# Fitting a minibinder to an acyl carrier protein

How does a small protein hold on to a helical surface where greasy side chains lie among charged ones? Burying the first kind is generally favorable, while covering the second costs them their water unless a polar partner takes its place. That is the problem posed by this site on the acyl carrier protein of Streptomyces celluloflavus.

Target sequence: MNADARPTDTIHPADTTHPTASIRRIVLDFLEIEDAELTDTGRFREEYNASSLTAIEIQAELEREFRIVLGNEQARRMVNLATTCNVVGEALAEARAPGQTTAAHHGQRASA

Starting binder, 68 residues: MSRRERDLILHLLGNYAAENGRATEDVTAEEVRDYLRERIKPFDPYADLNEVTLDEVREAIEEHEAAQ

Modelled complex:
Amino acid sequence: MNADARPTDTIHPADTTHPTASIRRIVLDFLEIEDAELTDTGRFREEYNASSLTAIEIQAELEREFRIVLGNEQARRMVNLATTCNVVGEALAEARAPGQTTAAHHGQRASA
Amino acid sequence: MSRRERDLILHLLGNYAAENGRATEDVTAEEVRDYLRERIKPFDPYADLNEVTLDEVREAIEEHEAAQ
């Protein structure tokens, strides 16, 4: 299906709902393991020896890549690739639904 | 200090400043280190709290400010 083959002229909501390739790449990079070792349910701490710093680094990079904010509750759910994808997907859907552009409310504070 | 640690520190500086309505220039290295420690505790309450030192946090912030 080539619905996305057209040059973009507006925002692409579908791209923000399927971020799994980017998430997988980030997780692999910080865990420093081979692609074949990472399964959807392999636990970062117990199976790949992720340190507490590594877990926070993955969270921070996901926040930067996807322009989302992840709290401690969401971070606790990010124990493997599958749950991480779910958390990021939920956060992306949340960010998109409240507002598609933020420029209108950003910084004209004194101009009322 | 590793590149990954520096990037994490600077990310946390930005998050902390935004959460508290402050400019990043006004946030101290001690505040960022304490913020990092609060982020670590849920994963490992017995972790070595000196994994990222105050001097490393200060160095990362100073390098960032010098580059701006």

All structures and binding effects here come from computer prediction, not laboratory measurement. Each round mutates the working design, the best binder so far, and is compared with it.

## Helix 1 and the target's acidic side chains

Q: The binder's Arg4 forms salt bridges with target Glu32 and Glu57, rests against Phe30 and Glu57, and hydrogen-bonds to the Phe30 backbone. Does R4F leave binding intact?

A: No, it is predicted to impair binding, so Arg4 stays. The variant finds no reliable placement on the target, probably because phenylalanine can neither pair with acids nor donate that hydrogen bond.

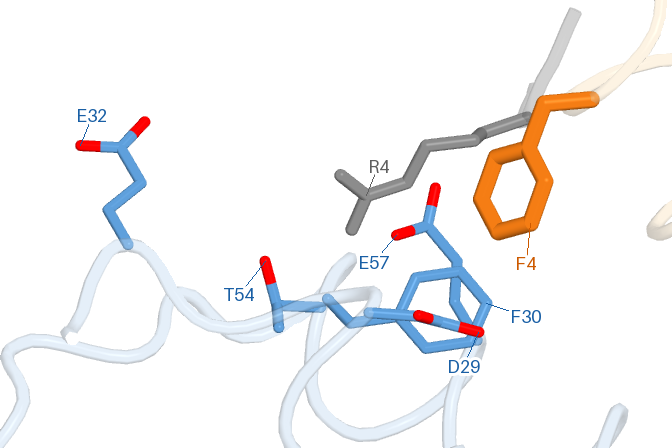
R4F near target Phe30, Glu32 and Glu57, with the old side chain gray, the new one orange and target residues blue. Dashes in these pictures mark polar contacts in a single prediction; a bond that most other predictions lack is treated as absent in the text.

Q: Binder Glu5 only grazes target Leu53 and Glu57. Would E5I disrupt binding?

A: No, it enhances predicted binding and joins the working design. Ile5 settles against Leu53, although binder Ile40 loses contact with target Ile56. A greasy side chain plausibly suits a neighboring leucine and glutamate better than another acid does.

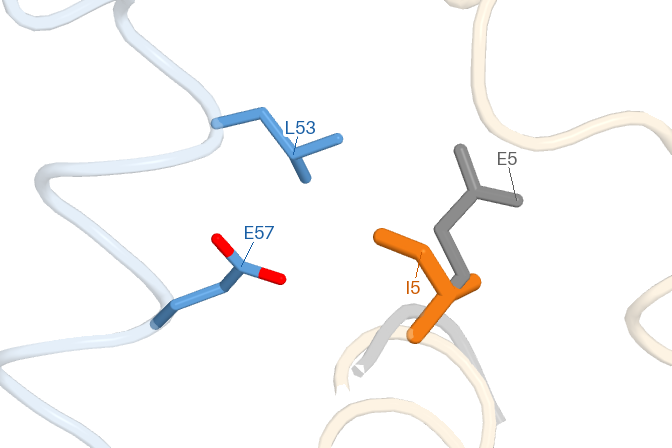
E5I beside target Leu53 and Glu57.

## Where the two helices face the target

Q: Binder His11 lies against target Ala60 and Arg64 and hydrogen-bonds to Glu63, while binder Ile40 brushes target Ser52 and Ile56. Would H11F with I40L be a step backward?

A: Yes, modelled binding worsens, and both are dropped. Leu40 contacts Ser52, Leu53 and Ile56, and Phe11 still meets Ala60 and Arg64, but Glu63 loses its hydrogen bonds from binder positions 11 and 15. That loss may outweigh the added packing, though neither mutation is tested alone.

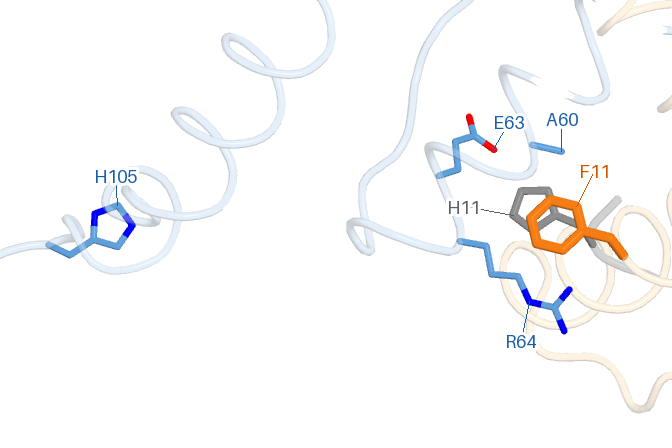
H11F among target Ala60, Glu63 and Arg64.

Q: Binder Ala18 makes no lasting contact with the target. Is A18S something I'd regret ordering?

A: Not really; predicted binding is about the same, and the working design keeps alanine. Ser18 finds no steady partner either. Binder Ile40 regains contact with target Ile56, to no evident benefit.

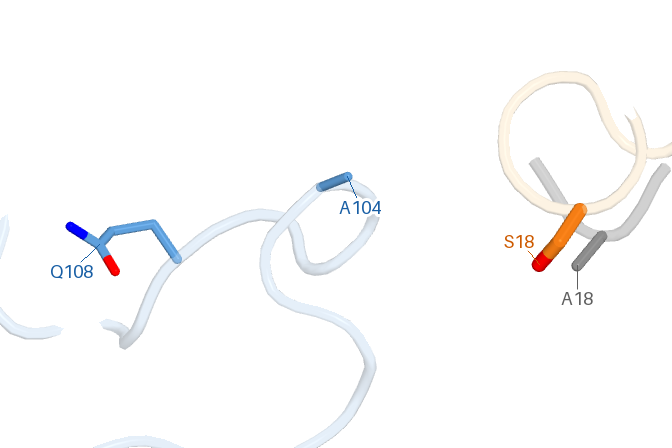
A18S with target Ala104 and Gln108.

Q: Binder Leu36, on helix 2, has only glancing contact with target Ile56. Does L36I leave binding intact?

A: No, the prediction is weaker, so leucine stays. Ile36 also just grazes Ile56, and binder Ile40 gains contact there, so the contacts don't explain the decline. Isoleucine's branch near the backbone might fit the helix less well.

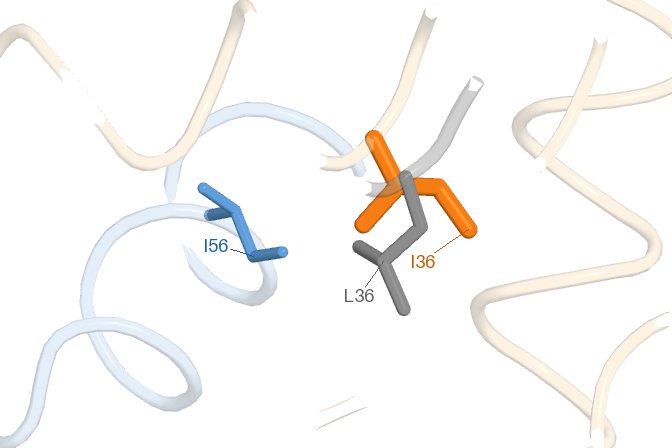
L36I near target Ile56.

Q: Back at binder Ala18, which has no steady partner, would A18E disrupt binding?

A: No, computed binding looks undisturbed, and the mutation is not adopted. Glu18 stays unengaged, as serine did, suggesting that this position lies outside the interface.

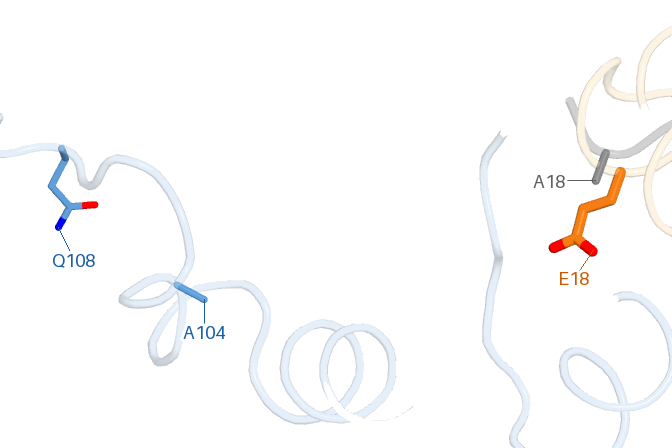
A18E with target Ala104 and Gln108.

Q: Binder Leu12, within helix 1, also lacks a steady target contact. Would L12P be a step backward?

A: Yes, a large one in the prediction, and it is discarded. No dependable complex emerges. Proline lacks the backbone NH that a helix needs, so it probably distorts the helix carrying the binder's Arg4, Leu8 and His11.

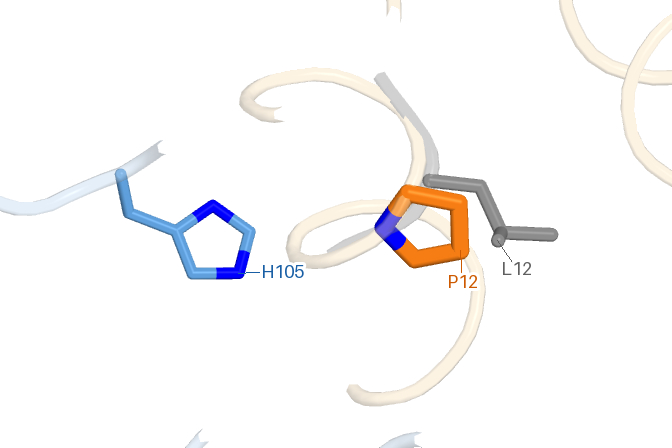
L12P laid onto the earlier design's pose, with target His105.

## Around target Glu63 and Leu53

Q: In the working design, binder Arg39 forms a salt bridge with target Glu63 and a hydrogen bond to the Leu70 backbone. Is R39K a mutation I'd regret?

A: No, it improves predicted binding and is carried forward. Lys39 gives up both links and lies against target Ile56. Its flexible carbon chain may suit that surface, but the contacts alone don't show why the trade pays.

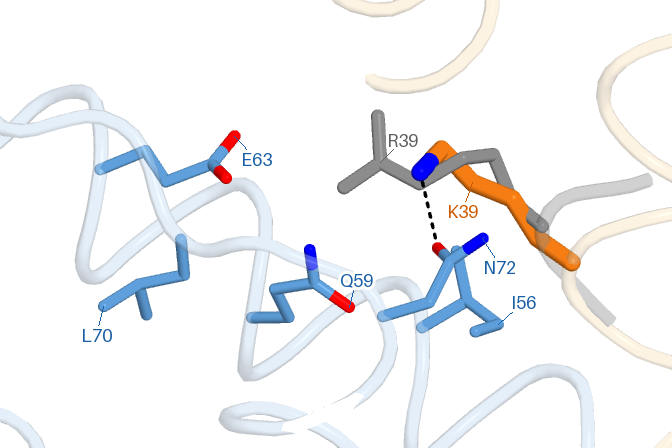
R39K among target Ile56, Glu63, Leu70 and Asn72.

Q: Binder Asn15 hydrogen-bonds to target Glu63, and Glu51, in a binder loop, rests on target Leu53. Do N15D and E51R together leave binding intact?

A: No, they severely impair modelled binding, and neither is kept. Asp15 puts a negative charge beside Glu63, and Arg51 scarcely reaches Leu53, though binder Phe43 gains contact with target Ser52. Repulsion is a likely contributor, but the blame cannot be divided.

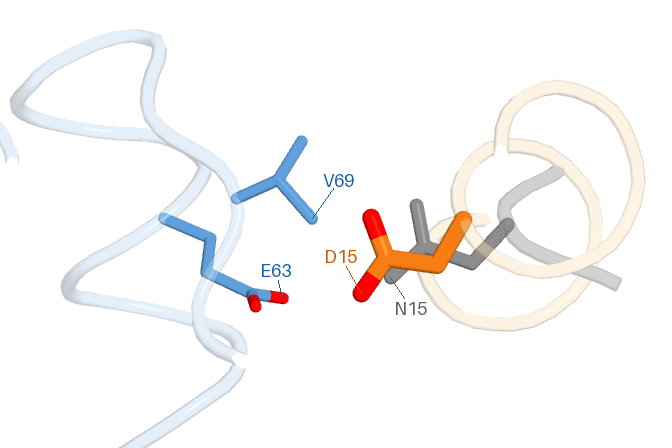
N15D near target Glu63 and Val69.

Q: Binder Asp7 sits against target Arg64 in a salt bridge, while binder Glu51 rests on target Leu53. Would D7Y with E51I disrupt binding?

A: Yes, binding is expected to suffer, so both are set aside. Ile51 maintains the Leu53 contact, but Tyr7 has no steady partner. The missing charge pair could be the cause, although the loop mutation may also matter.

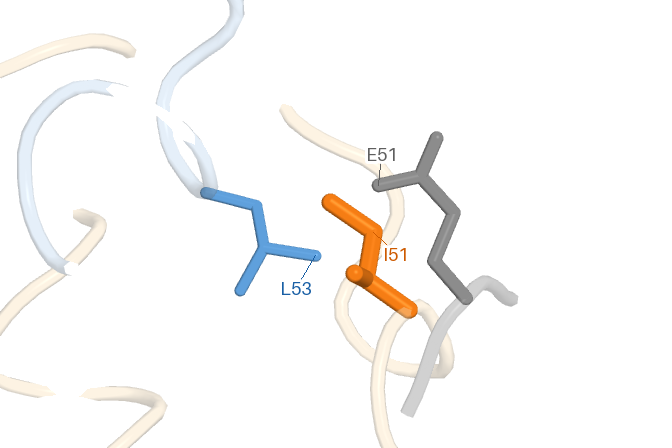
E51I beside target Leu53.

Q: Binder Ile40 now contacts target Ser52. Binder Phe43 leans on target Ile56, and its backbone hydrogen-bonds to target Arg45. Would I40T with F43D be a step backward?

A: Yes, predicted binding worsens sharply, and the pair is rejected. The variant cannot be placed with confidence. Together, these smaller, polar residues probably strip away the greasy surface that helix 2 offers Ile56.

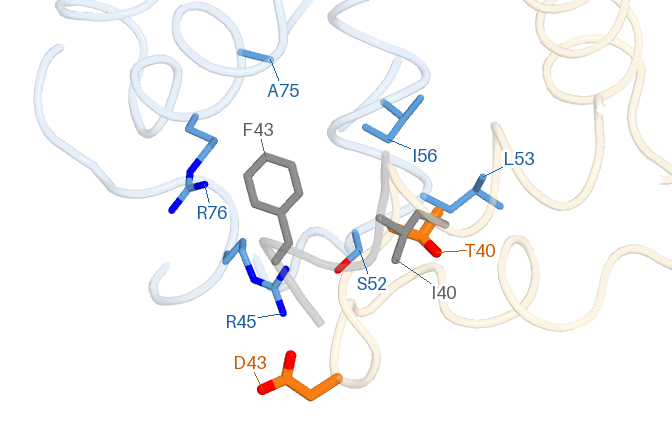
F43D and I40T laid onto the earlier design's pose, near target Arg45, Ser52, Leu53 and Ile56.

Q: With binder Asn15 still hydrogen-bonded to target Glu63, would I regret ordering N15Q?

A: No, computed binding improves, and Gln15 enters the working design. It bonds to the same partner, so no new contact explains the gain. The extra methylene may let the neutral amide reach Glu63 more comfortably.

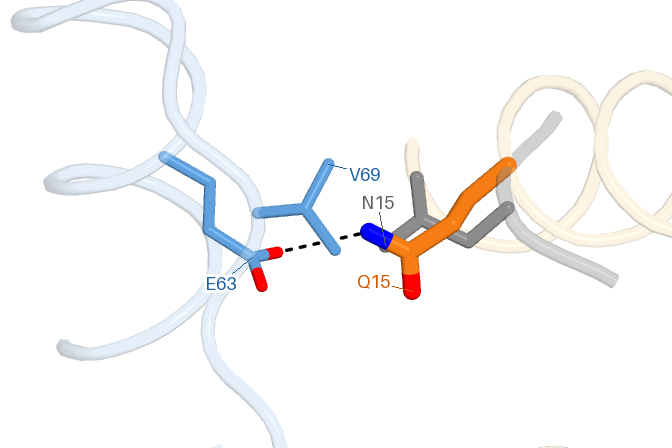
N15Q near target Glu63 and Val69.

Q: Binder His11 nestles against target Ala60, Glu63 and Arg64, hydrogen-bonding to Glu63. Does H11Y leave binding intact?

A: No, it weakens predicted binding, and histidine remains. Tyr11 keeps the hydrogen bond and the Ala60 contact but no longer fits against Glu63 or Arg64. Bonding alone seems insufficient: histidine's compact, polar ring may fit here better than either larger ring tried.

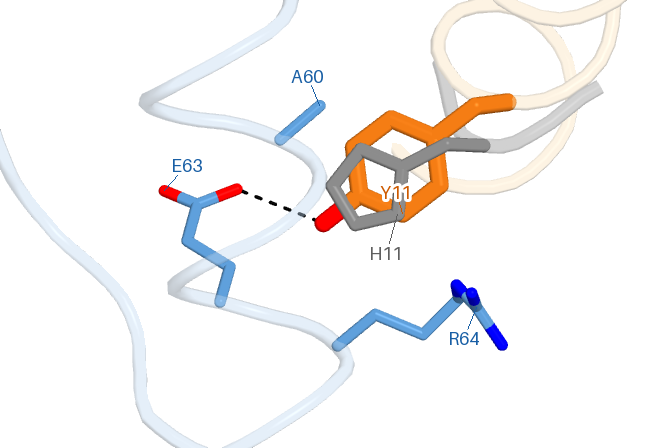
H11Y among target Ala60, Glu63 and Arg64.

## Helix 2 and the surface around target Ile56

Q: Binder Pro42 hardly reaches target Asn72, while binder Phe43 lies on target Ile56 and Arg76. Would P42A with F43Y disrupt binding?

A: No, the pair enhances modelled binding, and both are kept. Ala42 meets Asn72, and its backbone hydrogen-bonds to Arg76. Tyr43 spreads across target Ser52, Ala55, Ile56, Ala75 and Arg76. Removing proline may relax the helix end while tyrosine suits a partly polar surface, but neither can be credited separately.

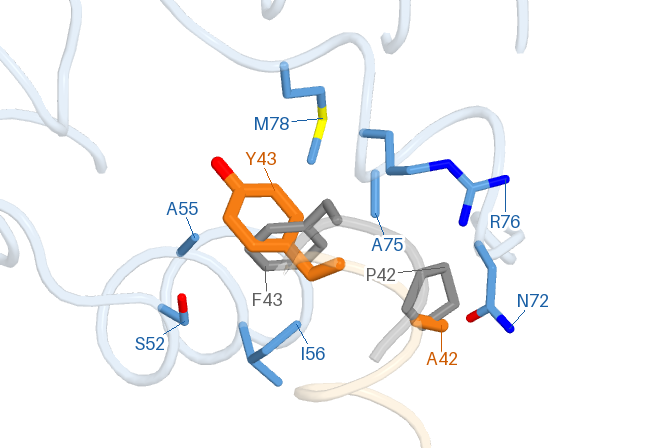
F43Y and P42A among target Ser52, Ala55, Ile56, Asn72, Ala75 and Arg76.

Q: Binder Glu38 has no persistent target contact. Would E38S be a step backward?

A: No, the prediction is more like standing still, so the working design is unchanged. Ser38 is equally unengaged, and this position probably faces solvent.

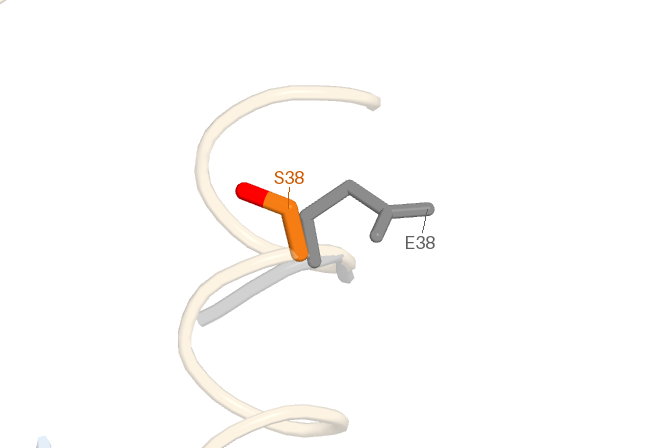
E38S, with no target residue close enough to be drawn.

## Helix 1 across from target Glu57 and Ala60

Q: Binder Leu8 lies against target Glu57, and binder Glu51 against target Leu53. Is L8R with E51Q something I'd regret ordering?

A: Probably; predicted binding gets much worse, and both are dropped. No trustworthy binding arrangement appears. Arginine might seem a natural partner for Glu57, but Leu8 also touches target Ile56 in the starting complex, and a long, charged side chain may not fit there. A contribution from E51Q cannot be excluded.

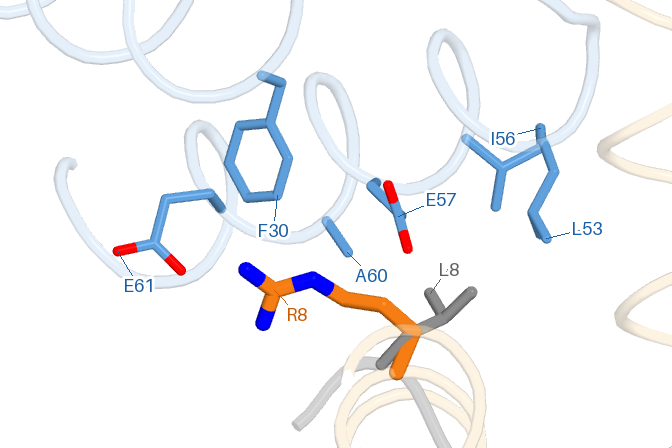
L8R among target Phe30, Leu53, Ile56, Glu57 and Ala60.

Q: Neither Leu12 nor Glu38 of the binder holds a steady target contact. Do L12F and E38S together leave binding intact?

A: Yes, it is essentially untouched in the prediction, and neither is adopted. Ser38 remains unengaged, while Phe12 reaches target Ile56 and Ala60. Binder Leu8 also gains contact with Ile56, and binder Lys39 and Tyr43 hydrogen-bond to target Asn72 and the Met78 backbone, respectively. Position 12 apparently has room for a ring, but extra contacts need not mean a better binder.

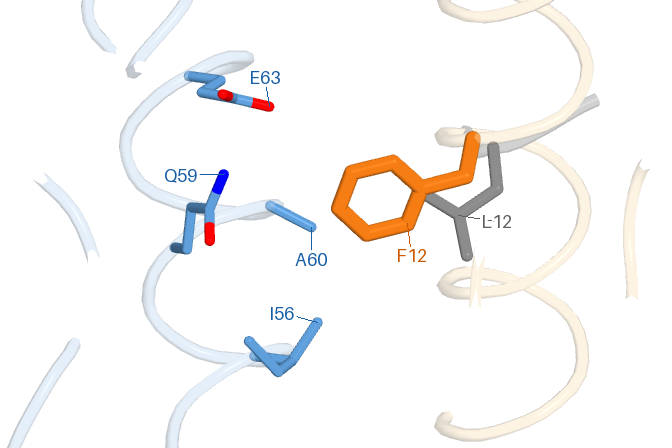
L12F near target Ile56, Gln59, Ala60 and Glu63.

## What this target wants

The best design carries E5I, N15Q, R39K, P42A and F43Y. Its predicted binding is far better than the starting binder's, and its interface is modelled with confidence.

Final sequence: MSRRIRDLILHLLGQYAAENGRATEDVTAEEVRDYLREKIKAYDPYADLNEVTLDEVREAIEEHEAAQ

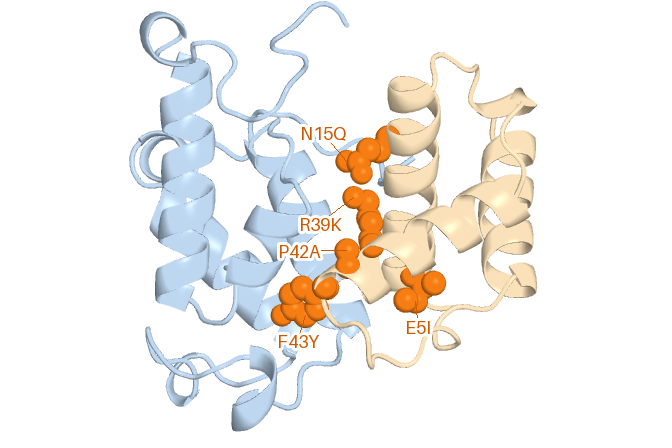
The final complex, with the target pale blue, the binder pale orange and side chains that differ from the start as orange spheres.

The predictions favor polar partners for the target's acids: the binder's Arg4 for Glu32 and Glu57, and its compact His11 and neutral Gln15 for Glu63.

For the greasy patch around target Leu53 and Ile56, they favor carbon-rich surfaces. Binder Ile5, Glu51 and Val52 cover Leu53, Lys39 and Tyr43 cover Ile56, and Leu8 lies alongside on target Glu57. Binder Ala42 and Tyr43 together extend the interface to target Asn72 and Arg76. Binder Asp44 pairs with target Arg45 and Ser52, though it is never varied.

The predictions argue against phenylalanine at binder position 4, larger rings at 11, proline at 12 and isoleucine at 36. Paired mutations suggest, less firmly, avoiding an acid at 15, arginine at 8, the loss of Asp7, and small polar residues at 40 and 43. Binder positions 18 and 38 tolerate the substitutions tried, with no predicted gain.